Mutating a helical minibinder against a Trichuris K Homology domain-containing protein

A tryptophan on a β-strand, with a second one two residues along, is the landmark of this site on the K Homology domain-containing protein from Trichuris. The site also takes in neighbouring strands and loops, and a helix bearing both hydrophobic and basic side chains.

Target sequence: MPVKKEVQIGEKRFSLPGDEVGMATENSKLGPGLGVTKMVLTSQRCGIVKQRGKWVWLDYLEKRYVPNVGDQVVGQVTHKISDGWRVEVGCAALVNLPYMSFENATKRFRPNVQIGDLVYGKIVETVEAEMSCIGHNYGVLPSGGNILRLAPGDARRLLLHYNVVAETIGKKFASEITCGVNGWVYIKAAEHKQMIIIANAIQRSLLASNDEMATVINSVIRAQ

Starting binder, 83 residues: MTLKEKYEALLESAKKRDPMMYAFLSLQDEAIEAYRNGEISLEELRERLYDAVELAERLFDSEFPDEVLEIFEEIVDELEEQQ

Modelled complex:
């Protein structure tokens, strides 16, 4: 057997693609990010190997979003402040959203934005991070939707194939899907179960080759 | 408590407070019942529960109870023993 580094199944371990992270057993249940060859577990991405019970998976280190000016992001309002709100988008600091950064705002009229609301907008400043909801299709997202949190790289791949993914899902469910480059994907459908199914279809499609994405989505939807 | 009773308690707790968690748990319950009714294989049930674990992390983040993962594991083990 190869000499194992310090990594074993069930211990938190930083890993690089190709690292051997442990040995599979017939009782192991493998989650995302890990592969198996001849009972040897290998990491497929940068991340930390995690285990809960018999389940072993990779917690990807590329979860943190780094804002760039012009980025279209999905976020959640966490605080009200005197001139607007603070928004969580998955980066190191909360992002400022001034009340004047909405199409309907005036000095005498503030948009009705509540803590917990989901917003879609554009990053306009990164030194002290700020976003704006002025623009086409920006603003407070309809209530009743939920967020699927992807790594930013996975979200970029989703955006590259958005038309195929959204059209395939749309054939089965009336839905709204808004993907931010920050990895946050807003999903709204008629029922909570549909939103769960859509979220699963999206995440499974990101494991498929480009040509198979629609097939995988249809397979997930049909199975549920 | 039996595994069924544990899972039903989780469902009842979520039904009152967390519609997304309730929908999530209900879909897994339907998959388990589909297996028991012979509509899907044990391997298909495993795959759906693997997908569910990955999905839970992305939808619920740190709010997802470790107890749910343990119950999924125990359910699969119990069903494998009944084959």
């Amino acid at each position: 057997m190869p000499v194992k580094k310090e990594v074993q199944i069930g211990e938190k371990r930083f890993s690089l693609p190709g690292d051997e992270v442990g040995m599979a057993t017939e009782n192991s249940k493998l989650g995302p990010g890990l592969g198996v060859t001849k009972m040897v577990l290998t990491s497929q991405r940068c991340g930390i190997v995690k285990q809960r019970g018999k389940w072993v998976w990779l917690d990807y280190l590329e979860k943190r979003y780094v804002p760039n000016v012009g980025d279209q992001v999905v976020g959640q309002v966490t605080h009200k402040i005197s001139d607007g709100w603070r928004v969580e988008v998955g980066c190191a600091a909360l992002v400022n959203l001034p009340y004047m950064s909405f199409e309907n705002a005036t000095k005498r009229f503030r948009p009705n934005v509540q803590i917990g609301d989901l917003v879609y907008g554009k990053i306009v400043e990164t030194v002290e991070a700020e976003m704006s909801c002025i623009g086409h299709n920006y603003g407070v997202l309809p209530s009743g939707g939920n967020i699927l949190r992807l790594a930013p790289g996975d979200a970029r791949r989703l955006l590259l194939h958005y038309n195929v993914v959204a059209e395939t899902i749309g054939k089965k469910f009336a839905s709204e899907i808004t993907c931010g480059v920050n990895g946050w994907v807003y999903i709204k459908a008629a029922e909570h179960k549909q939103m769960i199914i859509i979220a699963n279809a999206i995440q499974r499609s990101l494991l498929a080759s480009n040509d198979e994405m629609a097939t995988v989505i249809n397979s997930v939807i049909r199975a549920q | 408590m039996t595994l069924k009773e544990k899972y039903e308690a989780l469902l009842e707790s979520a039904k009152k407070r967390d519609p997304m968690m309730y929908a999530f748990l209900s879909l897994q319950d339907e998959a388990i019942e589909a297996y028991r009714n012979g509509e899907i294989s044990l391997e298909e049930l495993r795959e759906r529960l693997y997908d569910a674990v990955e999905l839970a992390e992305r939808l619920f983040d740190s709010e997802f109870p470790d107890e749910v993962l343990e119950i999924f594991e125990e359910i699969v083990d119990e069903l494998e023993e009944q084959q």

All structures and binding changes described here are computed, and none is measured in the laboratory. Each candidate mutates the binder and is compared with the working design, the best one so far.

1. The first candidate combines A to V at position 23, E to Q at position 30 and L to Q at position 59. Binder A23 rests on target H192 and K193, E30 pairs with that lysine, and L59 contacts target L148 and A199. The combination is predicted to reduce affinity greatly and is dropped. No reliable bound arrangement emerges, so crowding, a lost charge pair and a polar group in a hydrophobic spot all remain possible causes.

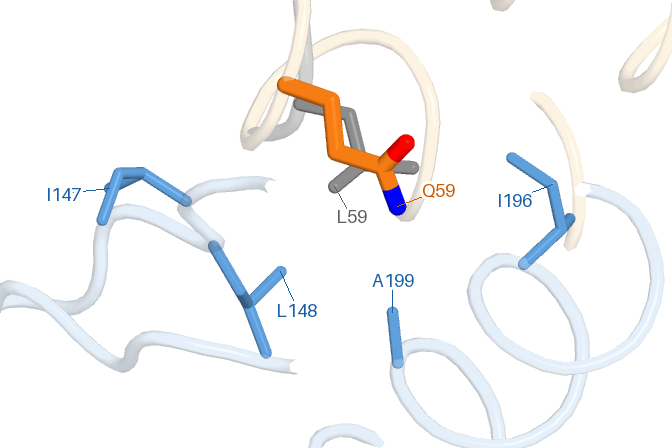
L to Q at position 59, with the variant laid onto the earlier pose near target L148 and A199 (old side chain gray, new orange, target blue). Dashes in these pictures mark polar contacts in a single prediction; the text follows the consensus of the predictions, so the two can differ.

2. The mutation is E to Q at position 57, where the glutamate hydrogen-bonds to target W57 and lies near the like charge of target D59. Modelled binding is probably indistinguishable from that of the working design, which is retained. Glutamine only grazes the tryptophan, so relief of repulsion may offset the lost bond.

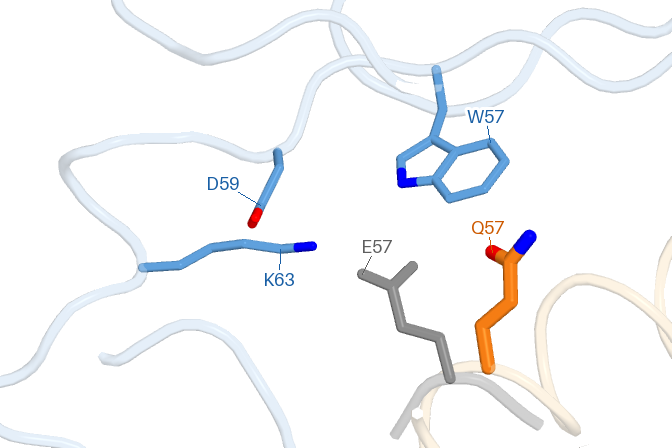
E to Q at position 57, beside target W57, D59 and K63.

3. This candidate carries F to L at position 24, Y to N at position 50 and E to F at position 73. Binder F24 touches target I196, Y50 touches target K29 and W55, and E73 lies along target G53 to W55, bonding to the K54 backbone. Under these mutations predicted affinity goes up, and all three enter the working design. L24 still meets I196, while N50 hydrogen-bonds to the target L30 backbone and lies against G31 and P32. F73 contacts target G31, W55 and W57. A closer fit to the loop and tryptophans plausibly helps, but the gain belongs to the set.

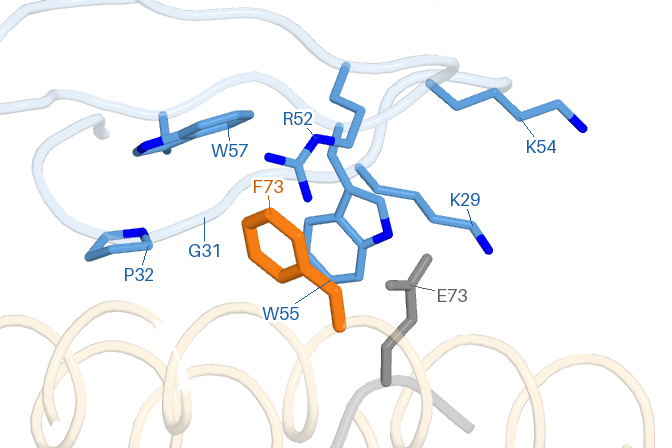
E to F at position 73, with target G31, P32, W55 and W57.

4. Next comes R to E at position 58. The arginine lies against target R45 and L148 to L150, forms a salt bridge with D154 and hydrogen-bonds to Q203. Following the mutation, the modelled complex is far less stable, and arginine stays. Glutamate pairs with target R45 and keeps a backbone bond to R149, but loses L150, D154 and Q203. A short acidic side chain probably suits this partly hydrophobic space near D154 poorly.

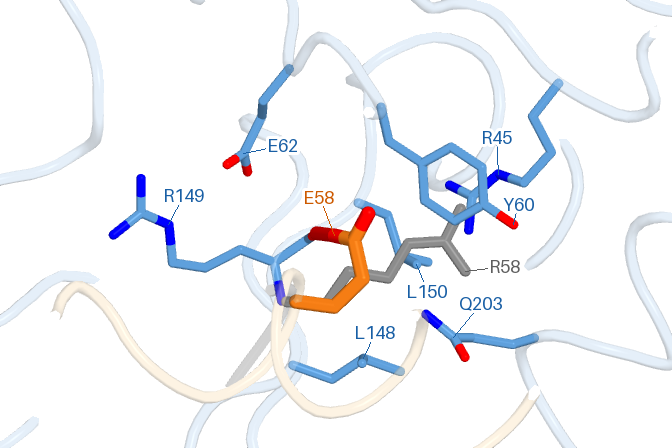
R to E at position 58, among target R45, L148, R149, L150 and Q203.

5. The mutation is L to E at position 59, whose leucine sits against target L148. It is computed to be strongly affinity-reducing and is discarded. The binder finds no dependable placement, perhaps because burying a carboxylate against hydrophobic side chains is costly.

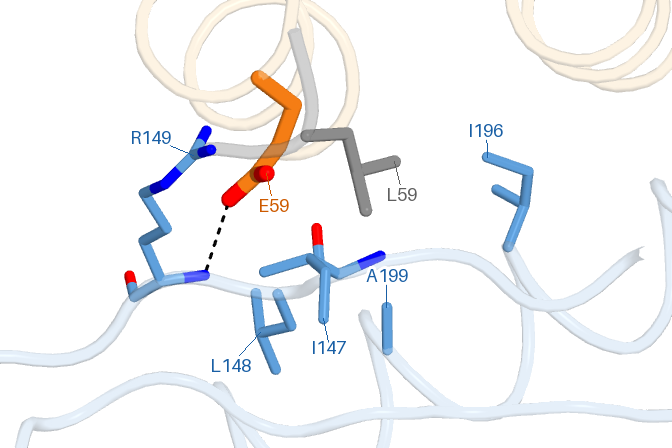
L to E at position 59, near target L148, I196 and A199.

6. This candidate has R to Y at position 48. The arginine touches target A223 and hydrogen-bonds to its backbone. Binding is predicted to be much looser than in the working design, which stands. Tyrosine reaches target A223 and Q224 and bonds to the latter. Arginine's backbone bond, or its positive charge near the target's C-terminus, may be worth more than these contacts.

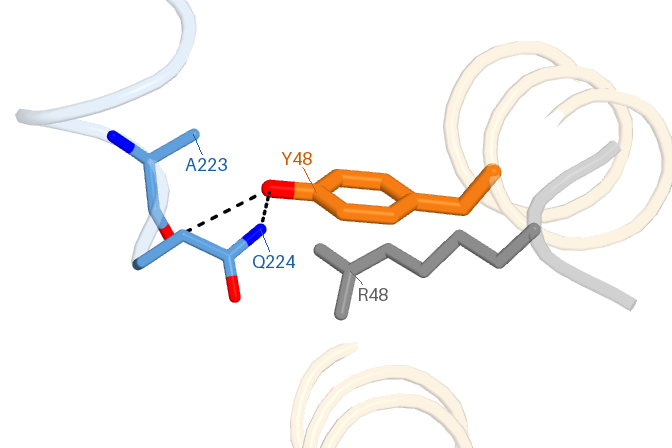
R to Y at position 48, beside target A223 and Q224.

7. The mutation is A to Q at position 23, where alanine nestles against target H192 and K193. Expected affinity falls sharply, so alanine is kept. Glutamine touches the same residues, and the contacts alone do not explain the loss. The helices may approach too closely for a longer side chain.

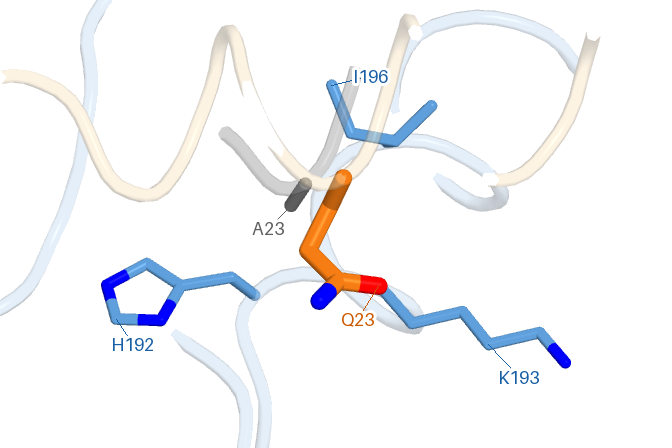
A to Q at position 23, facing target H192, K193 and I196.

8. Here the mutation is P to T at position 19, a proline that leans on target H192. The predicted complex is much less stable, and the mutation is set aside. Threonine still meets the histidine, but distant contacts disappear, binder V53 with target P32 and binder D77 with target K29. Proline's rigidity may help set the binder's orientation.

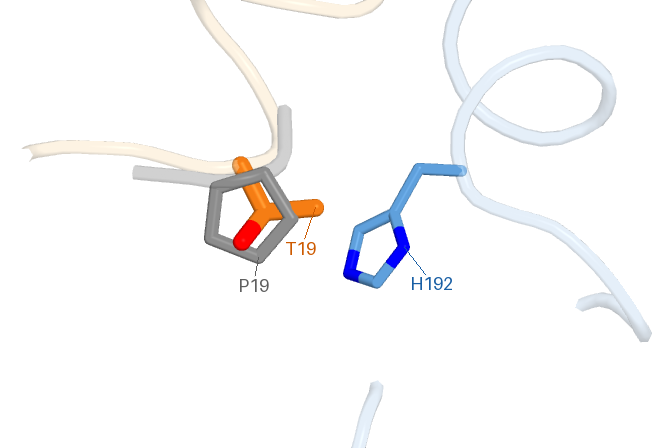
P to T at position 19 beside target H192, with the old binder laid onto the new pose.

9. The candidate introduces L to F at position 59, replacing the leucine against target L148. This is predicted to reduce affinity severely, and leucine remains. The ring reaches widely, including target N146 to L148, M195, I196 and A199, yet binder D51 and L55 lose their contacts with target Q203. The extra bulk probably displaces its own helix.

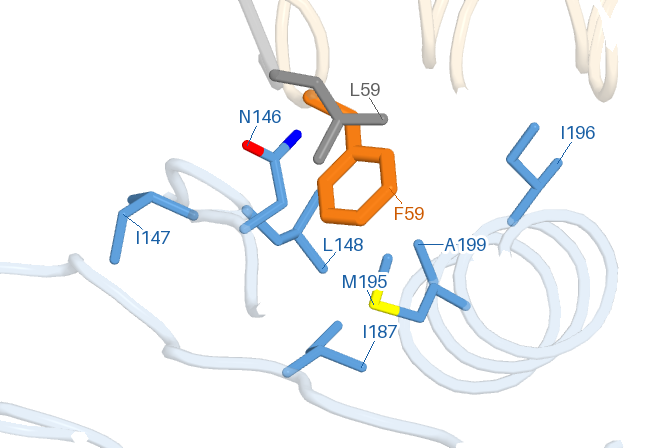
L to F at position 59, among target N146, I147, L148, M195, I196 and A199.

10. The mutation is P to Y at position 65, where proline has no consistent contact with the target. Modelled binding is tighter, and tyrosine joins the working design. It only brushes target W57, L58 and D59. Meanwhile binder E57 leaves the vicinity of target D59 and pairs with target R45, and binder R46 gains contact with target W55. The benefit may therefore be indirect, arising from a shift around the binder's fourth helix.

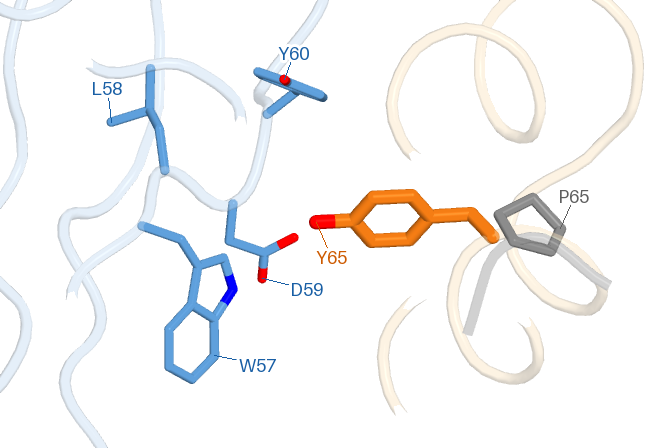
P to Y at position 65, near target W57, L58, D59 and Y60.

11. This candidate makes E to D at position 30, shortening the side chain that pairs with target K193. Computed affinity holds steady, and the working design keeps glutamate. Aspartate scarcely reaches the lysine, suggesting that this salt bridge contributes little.

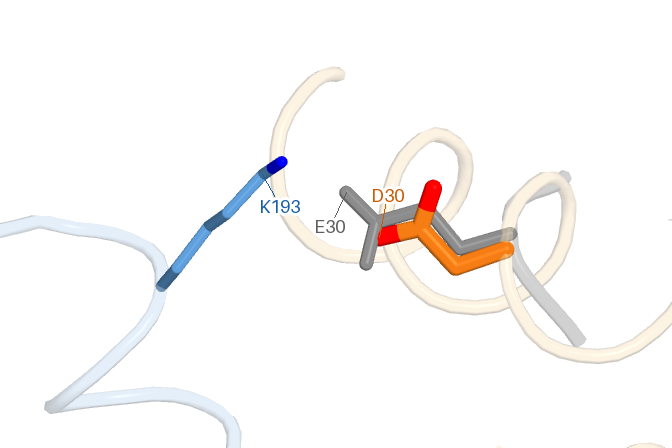
E to D at position 30, opposite target K193.

12. The mutation is F to E at position 73, restoring the starting residue in place of a ring that touches target G31, P32, W55 and W57. The modelled complex is about equally stable, and phenylalanine is retained. Glutamate contacts only W55, while binder D77 gains a salt bridge to target K54. Either this compensates, or the ring matters less than its contacts suggest.

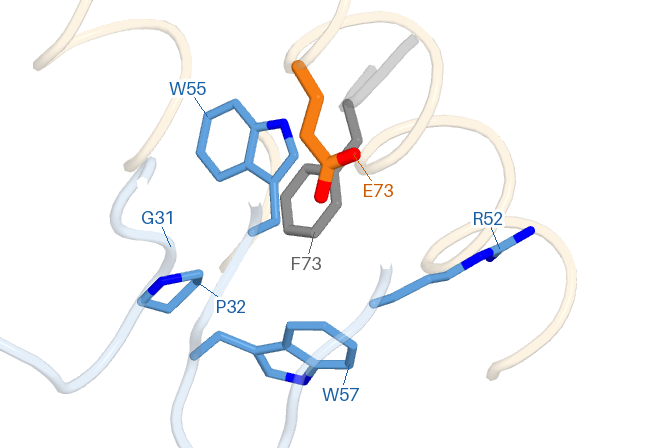
F to E at position 73, with target G31, P32, W55 and W57.

13. The candidate combines L to I at position 24, E to A at position 57 and F to L at position 73. Binder L24 meets target I196, E57 engages target R45, Y60 and R149, and F73 spans the target's loop and tryptophans. The set is predicted to lower affinity greatly and is not adopted. I24 keeps its contact, A57 has no lasting partner and L73 touches only target W55. Binder R58 also loses target L150, D154 and Q203. Since position 73 has tolerated losing its ring, suspicion leans toward the other mutations, though neither is isolated.

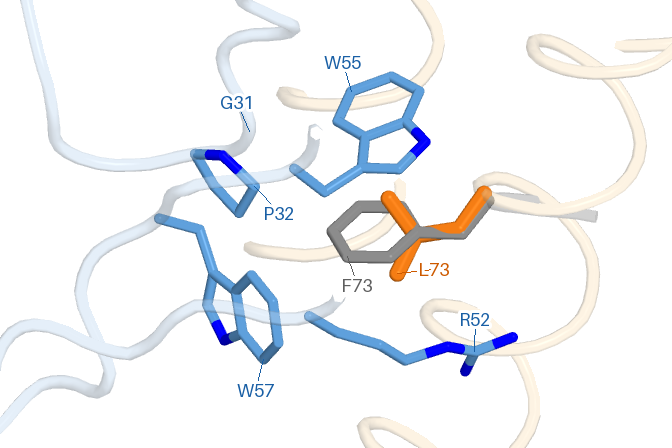
F to L at position 73, near target P32, W55 and W57.

14. The mutation is R to F at position 58, replacing the arginine that engages target L148, L150, D154 and Q203. Predicted binding is probably no different from that of the working design, so arginine stays. Phenylalanine lies against target R45, Y60 and Q203 and preserves the backbone bond to R149, while binder E54 gains a salt bridge to target R204. The D154 pairing thus appears dispensable when a large uncharged side chain supplies other contacts.

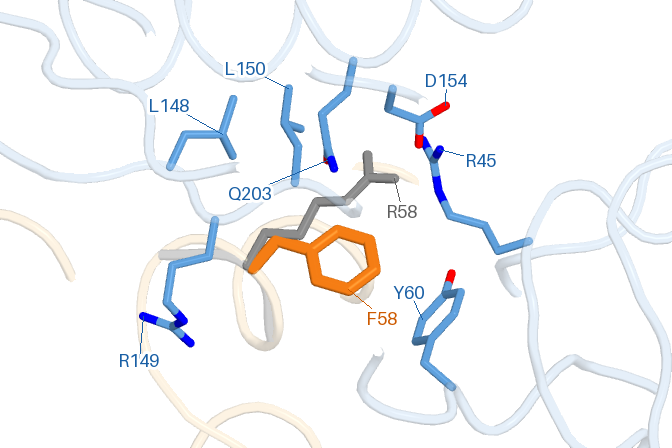
R to F at position 58, among target R45, Y60, R149, D154 and Q203.

15. This candidate has L to K at position 27, R to N at position 46 and V to M at position 53. Binder L27 rests on target K193 and I196, R46 engages the target L30 backbone and W55, and V53 touches target P32. Expected affinity drops steeply, and none is carried forward. N46 and M53 keep those partners, but K27 leaves them and only skims target Q224. Placing a positive charge near target K193 is a plausible cause, though it is not tested alone.

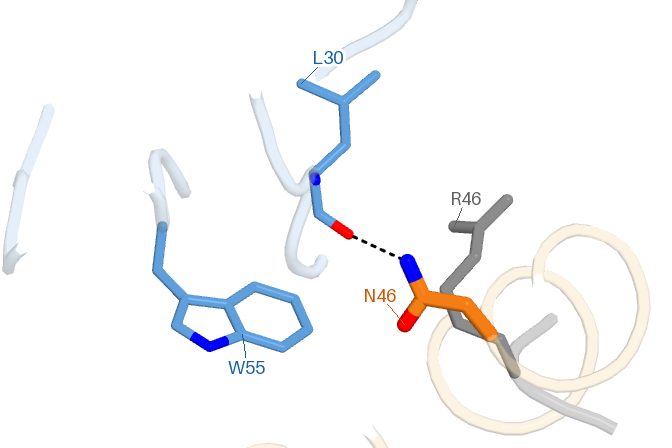
R to N at position 46, beside target L30 and W55.

16. The mutations are L to Y at position 27, N to T at position 50 and D to Q at position 61. Binder L27 contacts target K193 and I196, N50 holds the target's L30 to P32 loop, and D61 grazes target R149. The modelled complex is less stable, and the working design stands. Y27 gains hydrogen bonds to target N200 and Q224, T50 retains only P32, and Q61 changes little. Binder N50's bond to the target backbone is gone, as is that of binder R48, which may outweigh the gains.

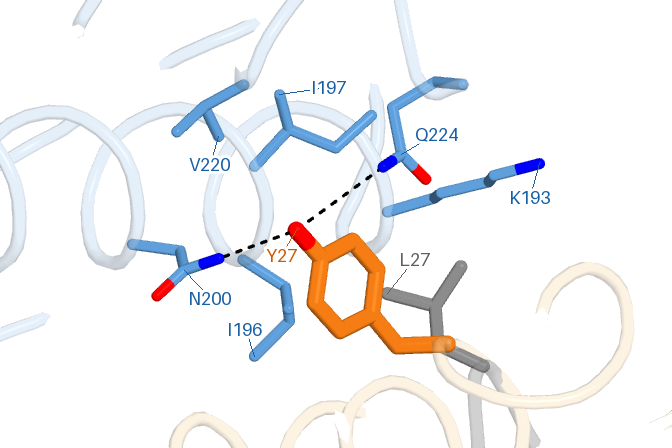
L to Y at position 27, with target I196, I197, N200 and Q224.

17. The candidate combines L to F at position 25, N to Y at position 50 and R to K at position 58. Binder L25 has no regular target partner, N50 bonds to the target L30 backbone, and R58 pairs with target D154. The combination is predicted to be strongly affinity-reducing and is rejected. F25 remains off the interface, Y50 barely reaches target W55, and K58 keeps target L148, L150 and Q203 but misses D154. Binder R46 also releases the L30 backbone. Losing hold of that loop may matter, but the causes cannot be separated.

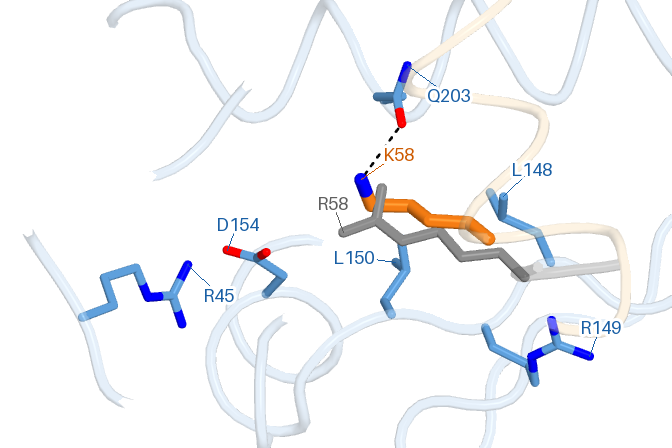
R to K at position 58, among target L148, L150, D154 and Q203.

The best design overall is candidate 10, which carries F to L at position 24, Y to N at position 50, P to Y at position 65 and E to F at position 73. It is predicted to bind better than the starting design, with a confidently modelled interface.

Final sequence: MTLKEKYEALLESAKKRDPMMYALLSLQDEAIEAYRNGEISLEELRERLNDAVELAERLFDSEFYDEVLEIFFEIVDELEEQQ

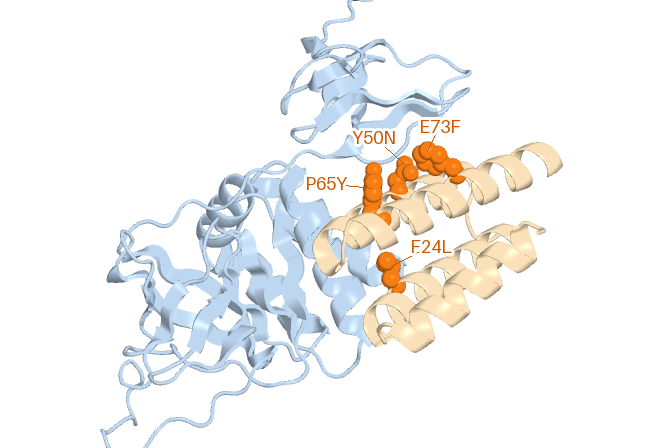
The whole final complex, with the target pale blue, the binder pale orange and side chains that differ from the start as orange spheres.

Against the target helix bearing H192, K193 and I196, the predictions favor proline at binder position 19 and a small alanine at 23, with hydrophobic M20, L24 and L27 completing that face. At binder position 59, against target L148 and A199, they favor leucine over either a charge or an aromatic ring. Binder R48 is preferred to tyrosine beside target A223, and position 58 accepts arginine or phenylalanine but not glutamate.

Around the target's loop and tryptophans, the predictions favor tyrosine at binder position 65 and, as part of a set, asparagine at 50 bonding to the L30 backbone. Position 73 accepts phenylalanine or glutamate, and position 30 either acid. The changes to avoid are added bulk at positions 23 and 59, acids at 58 and 59 and, less certainly, lysine at 27, even when the new side chain keeps its contacts or adds more.